# Tuning an antibody against a Parcubacteria dUTP diphosphatase

The target is dUTP diphosphatase from the Parcubacteria group: MEMLIRRMEKDLPLPEYKTARAAAVDLYVRESAVVPPHSTFAFHLNLAIQLPPNHFGLMAARSSLFKRGLVLRNGIGIIDEDFAGDEDECRANIYNFTEEPVTVERGDRLVQLIVLPFDRVVWKEVDSLGNTNRGGIGTTGK

The starting Fv, with heavy (HC) and light (LC) chains each numbered sequentially: VH: EVQLQQSGTVLARPGASVKMSCEASGYTFKSFIIHWVKQRPGQGLEWIGAILPKSGSTSYIQKFKGKAKLTAVTSTTSVYMELSSLTNEDSAVYYCTLKVPPENADYWGQGTLVTVSA VL: EIVLTQSPVTLSVTPGDSVSLSCRASRDDDDDVHWFQQTSHESPRLLIKYATQLGSGIPSRFSGSGSGTDFTLSINSVETEDFGMYFCQQQGGAGVTFGGGTKLEIK

Every structure and binding outcome here was predicted by computer, not measured.

## Trial 1: LC D30->S/D32->P

This pair underperformed the starting design in silico by a wide margin. The original CDR-L1 aspartates faced a basic patch on the target: LC D30 formed salt bridges with K18 and R62, while LC D32 paired with R62 and R109 and hydrogen-bonded to S64. The variant could not be placed reliably. Lost charge pairing is a plausible cause, though proline may also have distorted the loop.

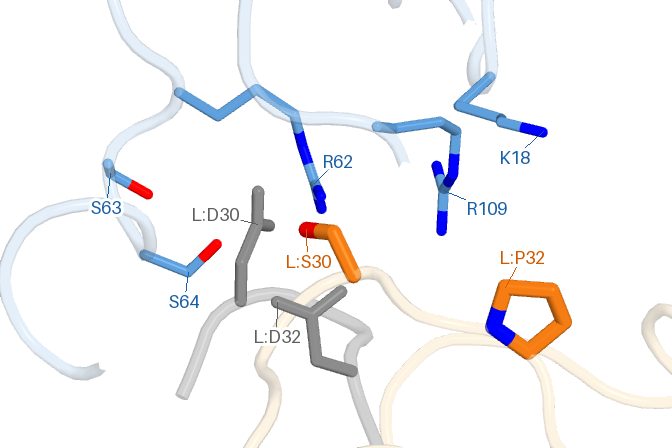
LC D30->S/D32->P near target K18, R62, S64 and R109, with old side chains gray, new ones orange and target residues blue. Each close-up shows one of several predicted models, with close polar atoms joined by dashes; a bond that most other predictions lack is treated as absent in the text.

## Trial 2: LC Y50->H/G92->H

The two histidines underperformed in silico, leaving the starting design as the current lead. In CDR-L2, LC Y50 had rested against target R109, and in CDR-L3, LC G92 had grazed target K67. Neither histidine kept a consistent contact, and the CDR-L1 aspartates lost their links to target K18. The larger tyrosine ring may have helped seat the light chain.

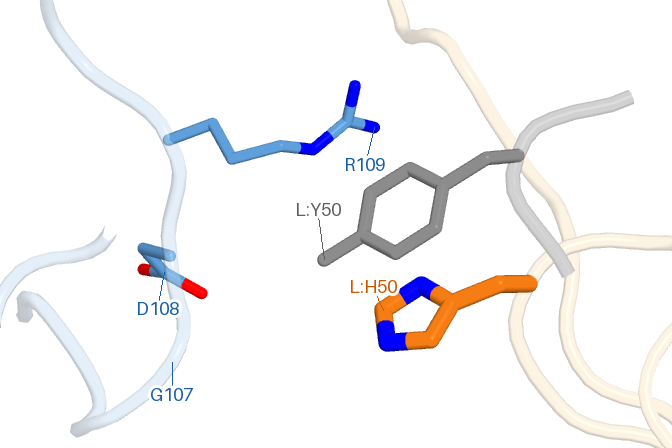
LC Y50->H beside target G107, D108 and R109.

## Trial 3: LC Q91->H/G93->A

These CDR-L3 swaps outperformed the starting design in silico and became the current lead. LC Q91 had simply leaned on R68, in a target helix. Histidine both packed against and hydrogen-bonded to target R68 and T103. LC A93 preserved glycine's backbone hydrogen bond with target K67 and added a methyl group against R68.

A polar ring and a small nonpolar group seem to suit arginine, with its hydrogen-bonding tip and hydrocarbon stem, though either swap could have driven the gain.

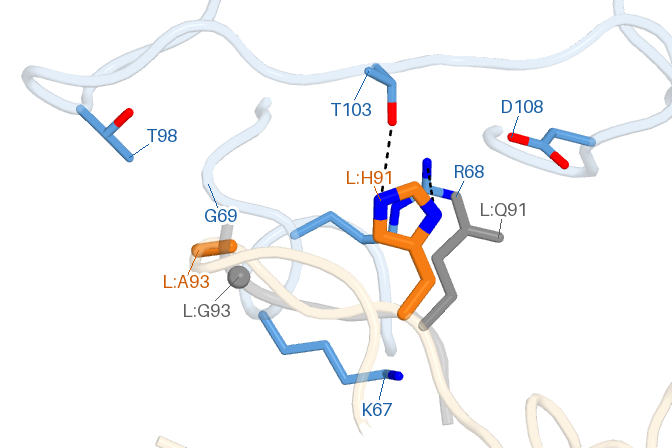
LC Q91->H/G93->A among target K67, R68 and T103.

## Trial 4: HC S57->G / LC D32->I

In silico, this combination badly underperformed the current lead. HC S57 in CDR-H2 had sat against V34 on a target strand, which glycine hardly reached. LC I32 lay against target R109 but gave up aspartate's salt bridges and its hydrogen bond to target S64. Nonpolar contact was probably a poor substitute in so charged a spot.

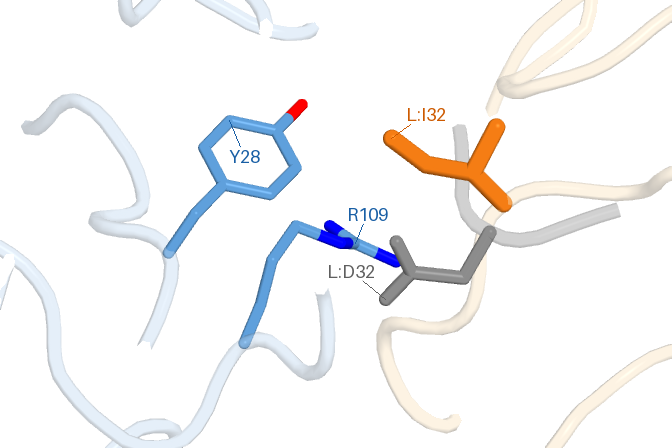
LC D32->I near target Y28 and R109, with the old binder laid onto the new pose.

## Trial 5: HC P101->A/P102->A / LC D29->S

The triple swap outperformed the current lead in silico and took its place. In CDR-H3, HC P101 had pressed against target D11 and R106, whereas alanine only skimmed that area. HC A102 retained proline's contact with target D11. LC D29 was by now only brushing target K67, and serine stayed similarly peripheral.

LC H91 gained a backbone hydrogen bond to target K67, but the contacts hardly explain the improvement. Removing the prolines may have let CDR-H3 relax.

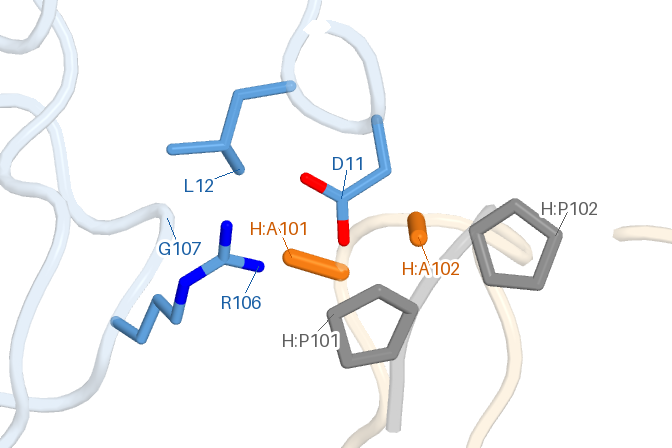
HC P101->A/P102->A near target D11, L12 and R106, with the old binder laid onto the new pose.

## Trial 6: HC F29->L/L52->D/A101->G

These changes underperformed sharply in silico. HC L52 in CDR-H2 had covered target S32 and A33, and aspartate made only glancing contact there. HC F29 lost its faint touch on target D11 and R106 as leucine, while position 101 stayed marginal. Farther away, LC D32 lost its salt bridge to target R109. Placing a charge against an uncharged stretch of strand is a likely culprit, though it was not tested alone.

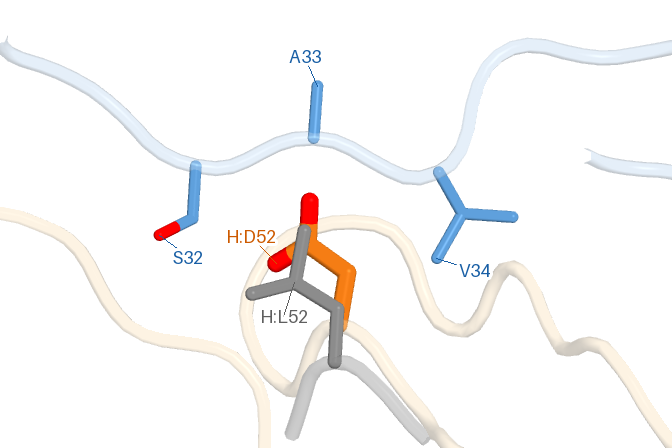
HC L52->D opposite target S32, A33 and V34.

## Trial 7: HC F29->N/K99->R / LC G92->Q

The current lead held, as this variant underperformed in silico. HC K99 in CDR-H3 had lain against target E105, and arginine instead formed a salt bridge with target D108. HC N29 made no lasting contact, and LC Q92, like glycine, only grazed target K67 and R68. Meanwhile, LC H91 slipped from target T103. The new ion pair apparently did not offset the other changes.

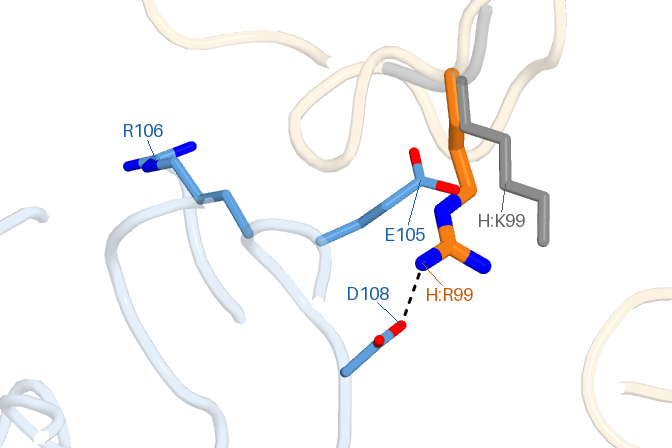
HC K99->R near target E105, R106 and D108.

## Trial 8: HC V100->N / LC S29->A/Q53->T

This set performed about level with the current lead in silico and was not kept. HC 100 and LC 53 had no stable target contact before or after, and LC 29 remained at the fringe of target K67. LC H91 lost its backbone hydrogen bond to K67 while LC D28 gained one, suggesting that the H91 bond is not essential.

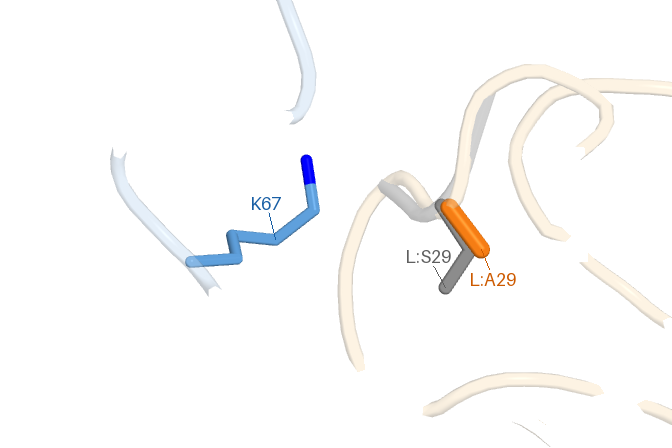
LC S29->A next to target K67.

## Trial 9: LC D30->N/G92->M/A93->V

Together, these swaps underperformed in silico. LC N30 kept aspartate's hydrogen bond to target S63 but, lacking a charge, lost the salt bridges to K18 and R62. LC V93 touched target R68 and T98 while forfeiting the backbone bond with K67, and LC M92 added little. Branching at 93 may have displaced the backbone, compounding the lost charge.

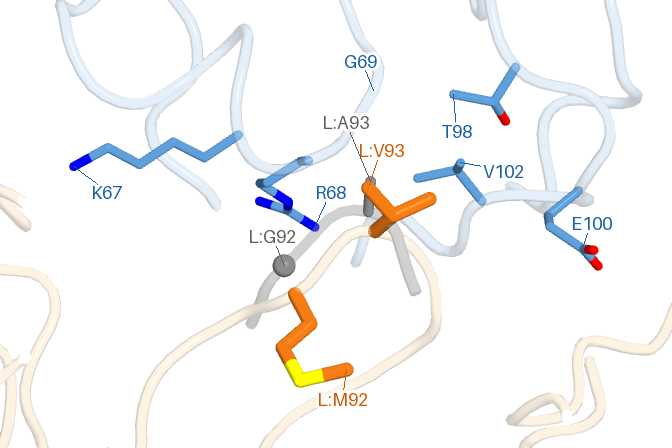
LC G92->M/A93->V around target K67, R68 and T98.

## Trial 10: HC S31->D/F32->Y

The CDR-H1 pair roughly matched the current lead in silico and was set aside. HC D31 turned serine's light touch on target S32 into a backbone hydrogen bond. HC Y32 just reached target S32 and R106, where phenylalanine had no regular contact. Small additions at this edge appeared to matter little.

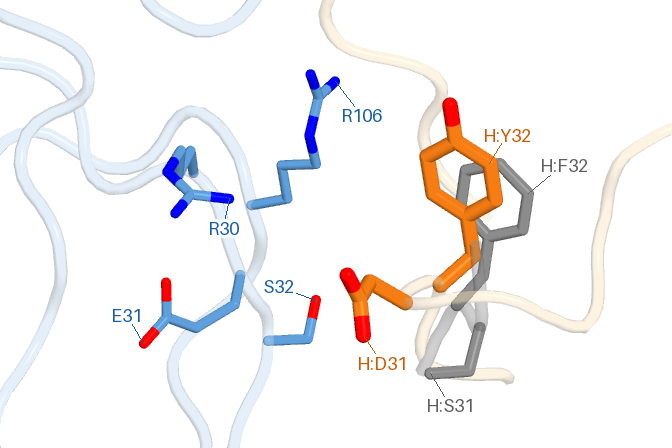
HC S31->D/F32->Y near target S32 and R106.

## Trial 11: LC H91->D/G92->Q

This CDR-L3 variant underperformed the current lead in silico. LC D91 formed a salt bridge with target R68, but lost histidine's contact with T103 and its backbone bond to K67. It also sat close to target D108, another acid, so repulsion may have undercut the new pairing. LC Q92 again stayed marginal.

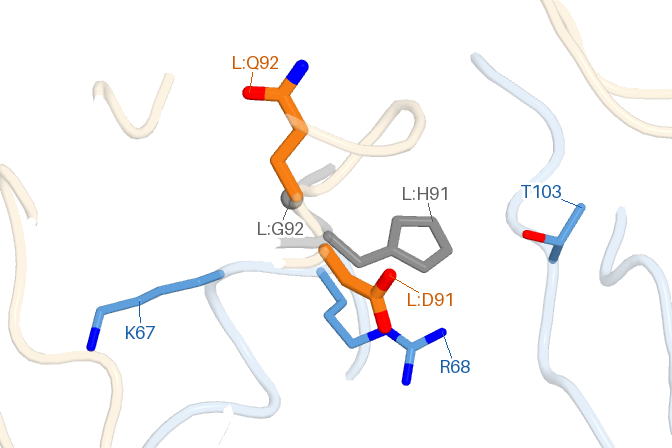
LC H91->D/G92->Q beside target K67, R68 and T103.

## Trial 12: LC D32->A/H91->N

The design underperformed heavily in silico with these swaps. LC D32 had engaged target R62, S64 and R109, and LC H91 had spanned target K67, R68 and T103. Neither replacement held on to the target. Alanine lacks the charge and asparagine the ring, so the light chain probably lost two anchors at once.

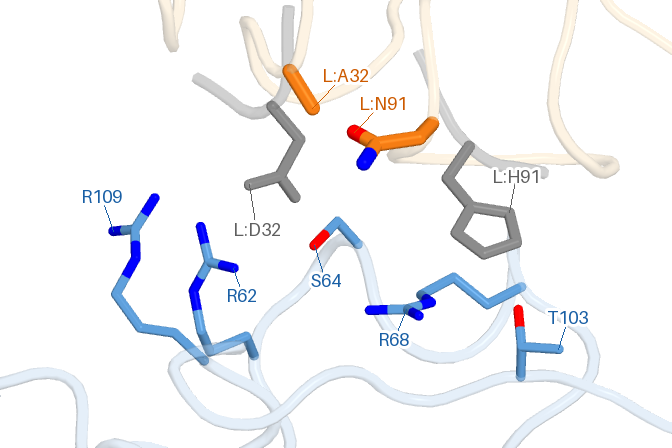
LC D32->A/H91->N with target R62, S64, R68, T103 and R109.

## Trial 13: HC F29->W / LC S29->G/D32->H

Here the variant underperformed in silico. LC H32 kept the hydrogen bond to target S64 and nestled against S64 and R68, but lost the salt bridges to R62 and R109. HC W29 found no steady partner, and LC G29 only skirted target K67. The drop was smaller than in the trials with proline, isoleucine or alanine at LC 32, perhaps because the S64 bond survived, although the accompanying swaps differed.

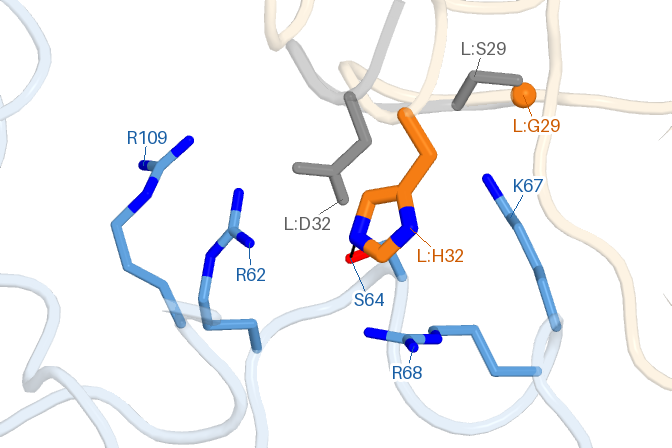
LC S29->G/D32->H near target R62, S64, K67, R68 and R109.

## Trial 14: HC A102->P / LC R27->P/D31->R

These three swaps also underperformed in silico. LC D31 had formed salt bridges with target K18, R62 and R109, despite lying near the acidic D26. Arginine scarcely touched target K18 and T19, probably repelled by the basic patch. LC P27 lost a slight contact with target F66, while the restored HC P102 added target L12 to its contact with D11. Charge reversal is the likeliest explanation.

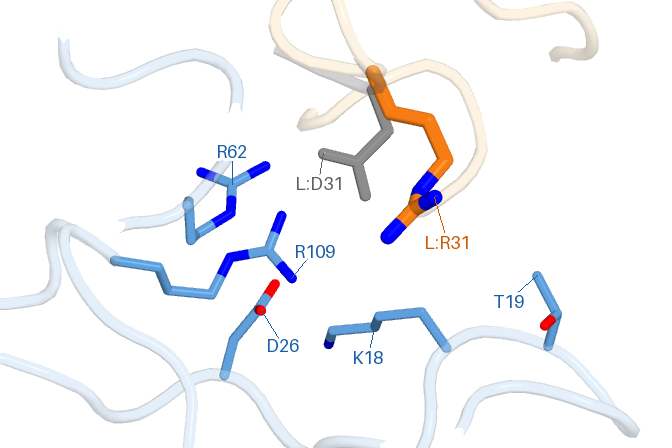
LC D31->R among target K18, T19, D26, R62 and R109.

## Trial 15: LC S29->V/A93->P

Against the current lead, this pair underperformed in silico. LC P93 lay against target K67 and R68 but lost the backbone hydrogen bond, consistent with proline having no amide hydrogen to donate. LC V29 remained peripheral, and LC D32 let go of target S64 and R109.

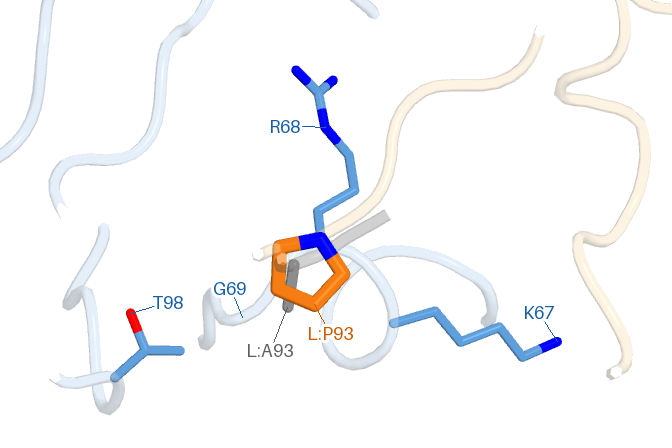
LC A93->P beside target K67, R68, G69 and T98.

## Trial 16: HC T58->A / LC A93->G

Trimming these side chains gave a design that underperformed in silico. HC 58 only brushed target V34 and P101 either way, although neighboring HC S59 moved its hydrogen bond from target P101 to T103. LC G93 kept the backbone bond with target K67 but lost the contact with R68. That suggests alanine's methyl group was useful, though the HC swap may have contributed.

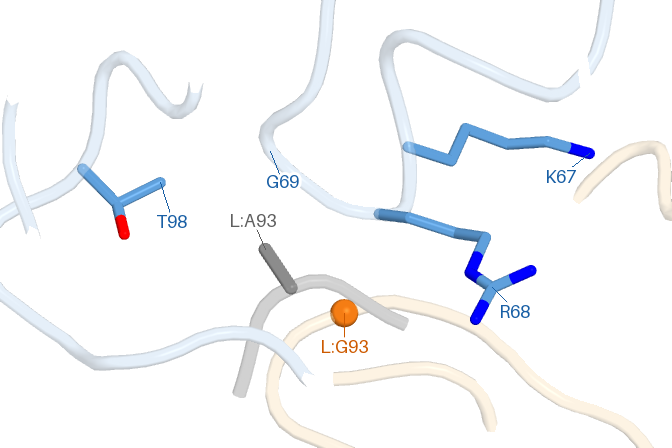
LC A93->G beside target K67, R68, G69 and T98.

## The resulting design

The best design came from trial 5 and carried HC P101->A/P102->A and LC D29->S/Q91->H/G93->A. It outperformed the starting design in silico, with moderate confidence in its predicted interface.

Its sequence: VH: EVQLQQSGTVLARPGASVKMSCEASGYTFKSFIIHWVKQRPGQGLEWIGAILPKSGSTSYIQKFKGKAKLTAVTSTTSVYMELSSLTNEDSAVYYCTLKVAAENADYWGQGTLVTVSA VL: EIVLTQSPVTLSVTPGDSVSLSCRASRDSDDDVHWFQQTSHESPRLLIKYATQLGSGIPSRFSGSGSGTDFTLSINSVETEDFGMYFCQQHGAAGVTFGGGTKLEIK

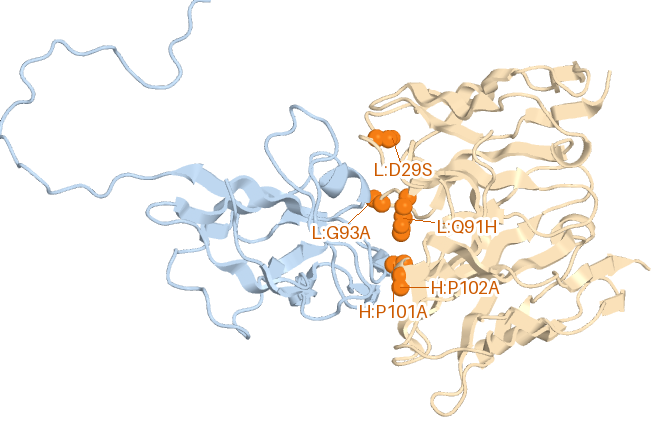
The final complex, with the target pale blue, the binder pale orange and side chains that differ from the start as orange spheres.

## What this target wants

The predictions favor aspartates at LC 30, 31 and 32, facing target K18, R62 and R109, with tyrosine at LC 50 against R109. Around target K67 and R68, they favor histidine at LC 91, which also reaches T103, and alanine at LC 93, which combines a backbone hydrogen bond with a compact side chain.

On the heavy chain, they favor leucine at 52 and serine at 57 along the target's S32 to V34 strand, lysine at 99, and alanines at 101 and 102. HC I33, H35, S59 and K65 also carried the modelled interface, around target E100 to E105, but were never varied.

The changes to avoid are neutralizing or reversing the LC 30 to 32 charges, placing an acid at HC 52 or LC 91, and putting valine, proline or glycine at LC 93. Enlarging LC G92 or replacing HC F29 appeared only in designs that underperformed in silico. Because every trial combined swaps, each preference remains an inference.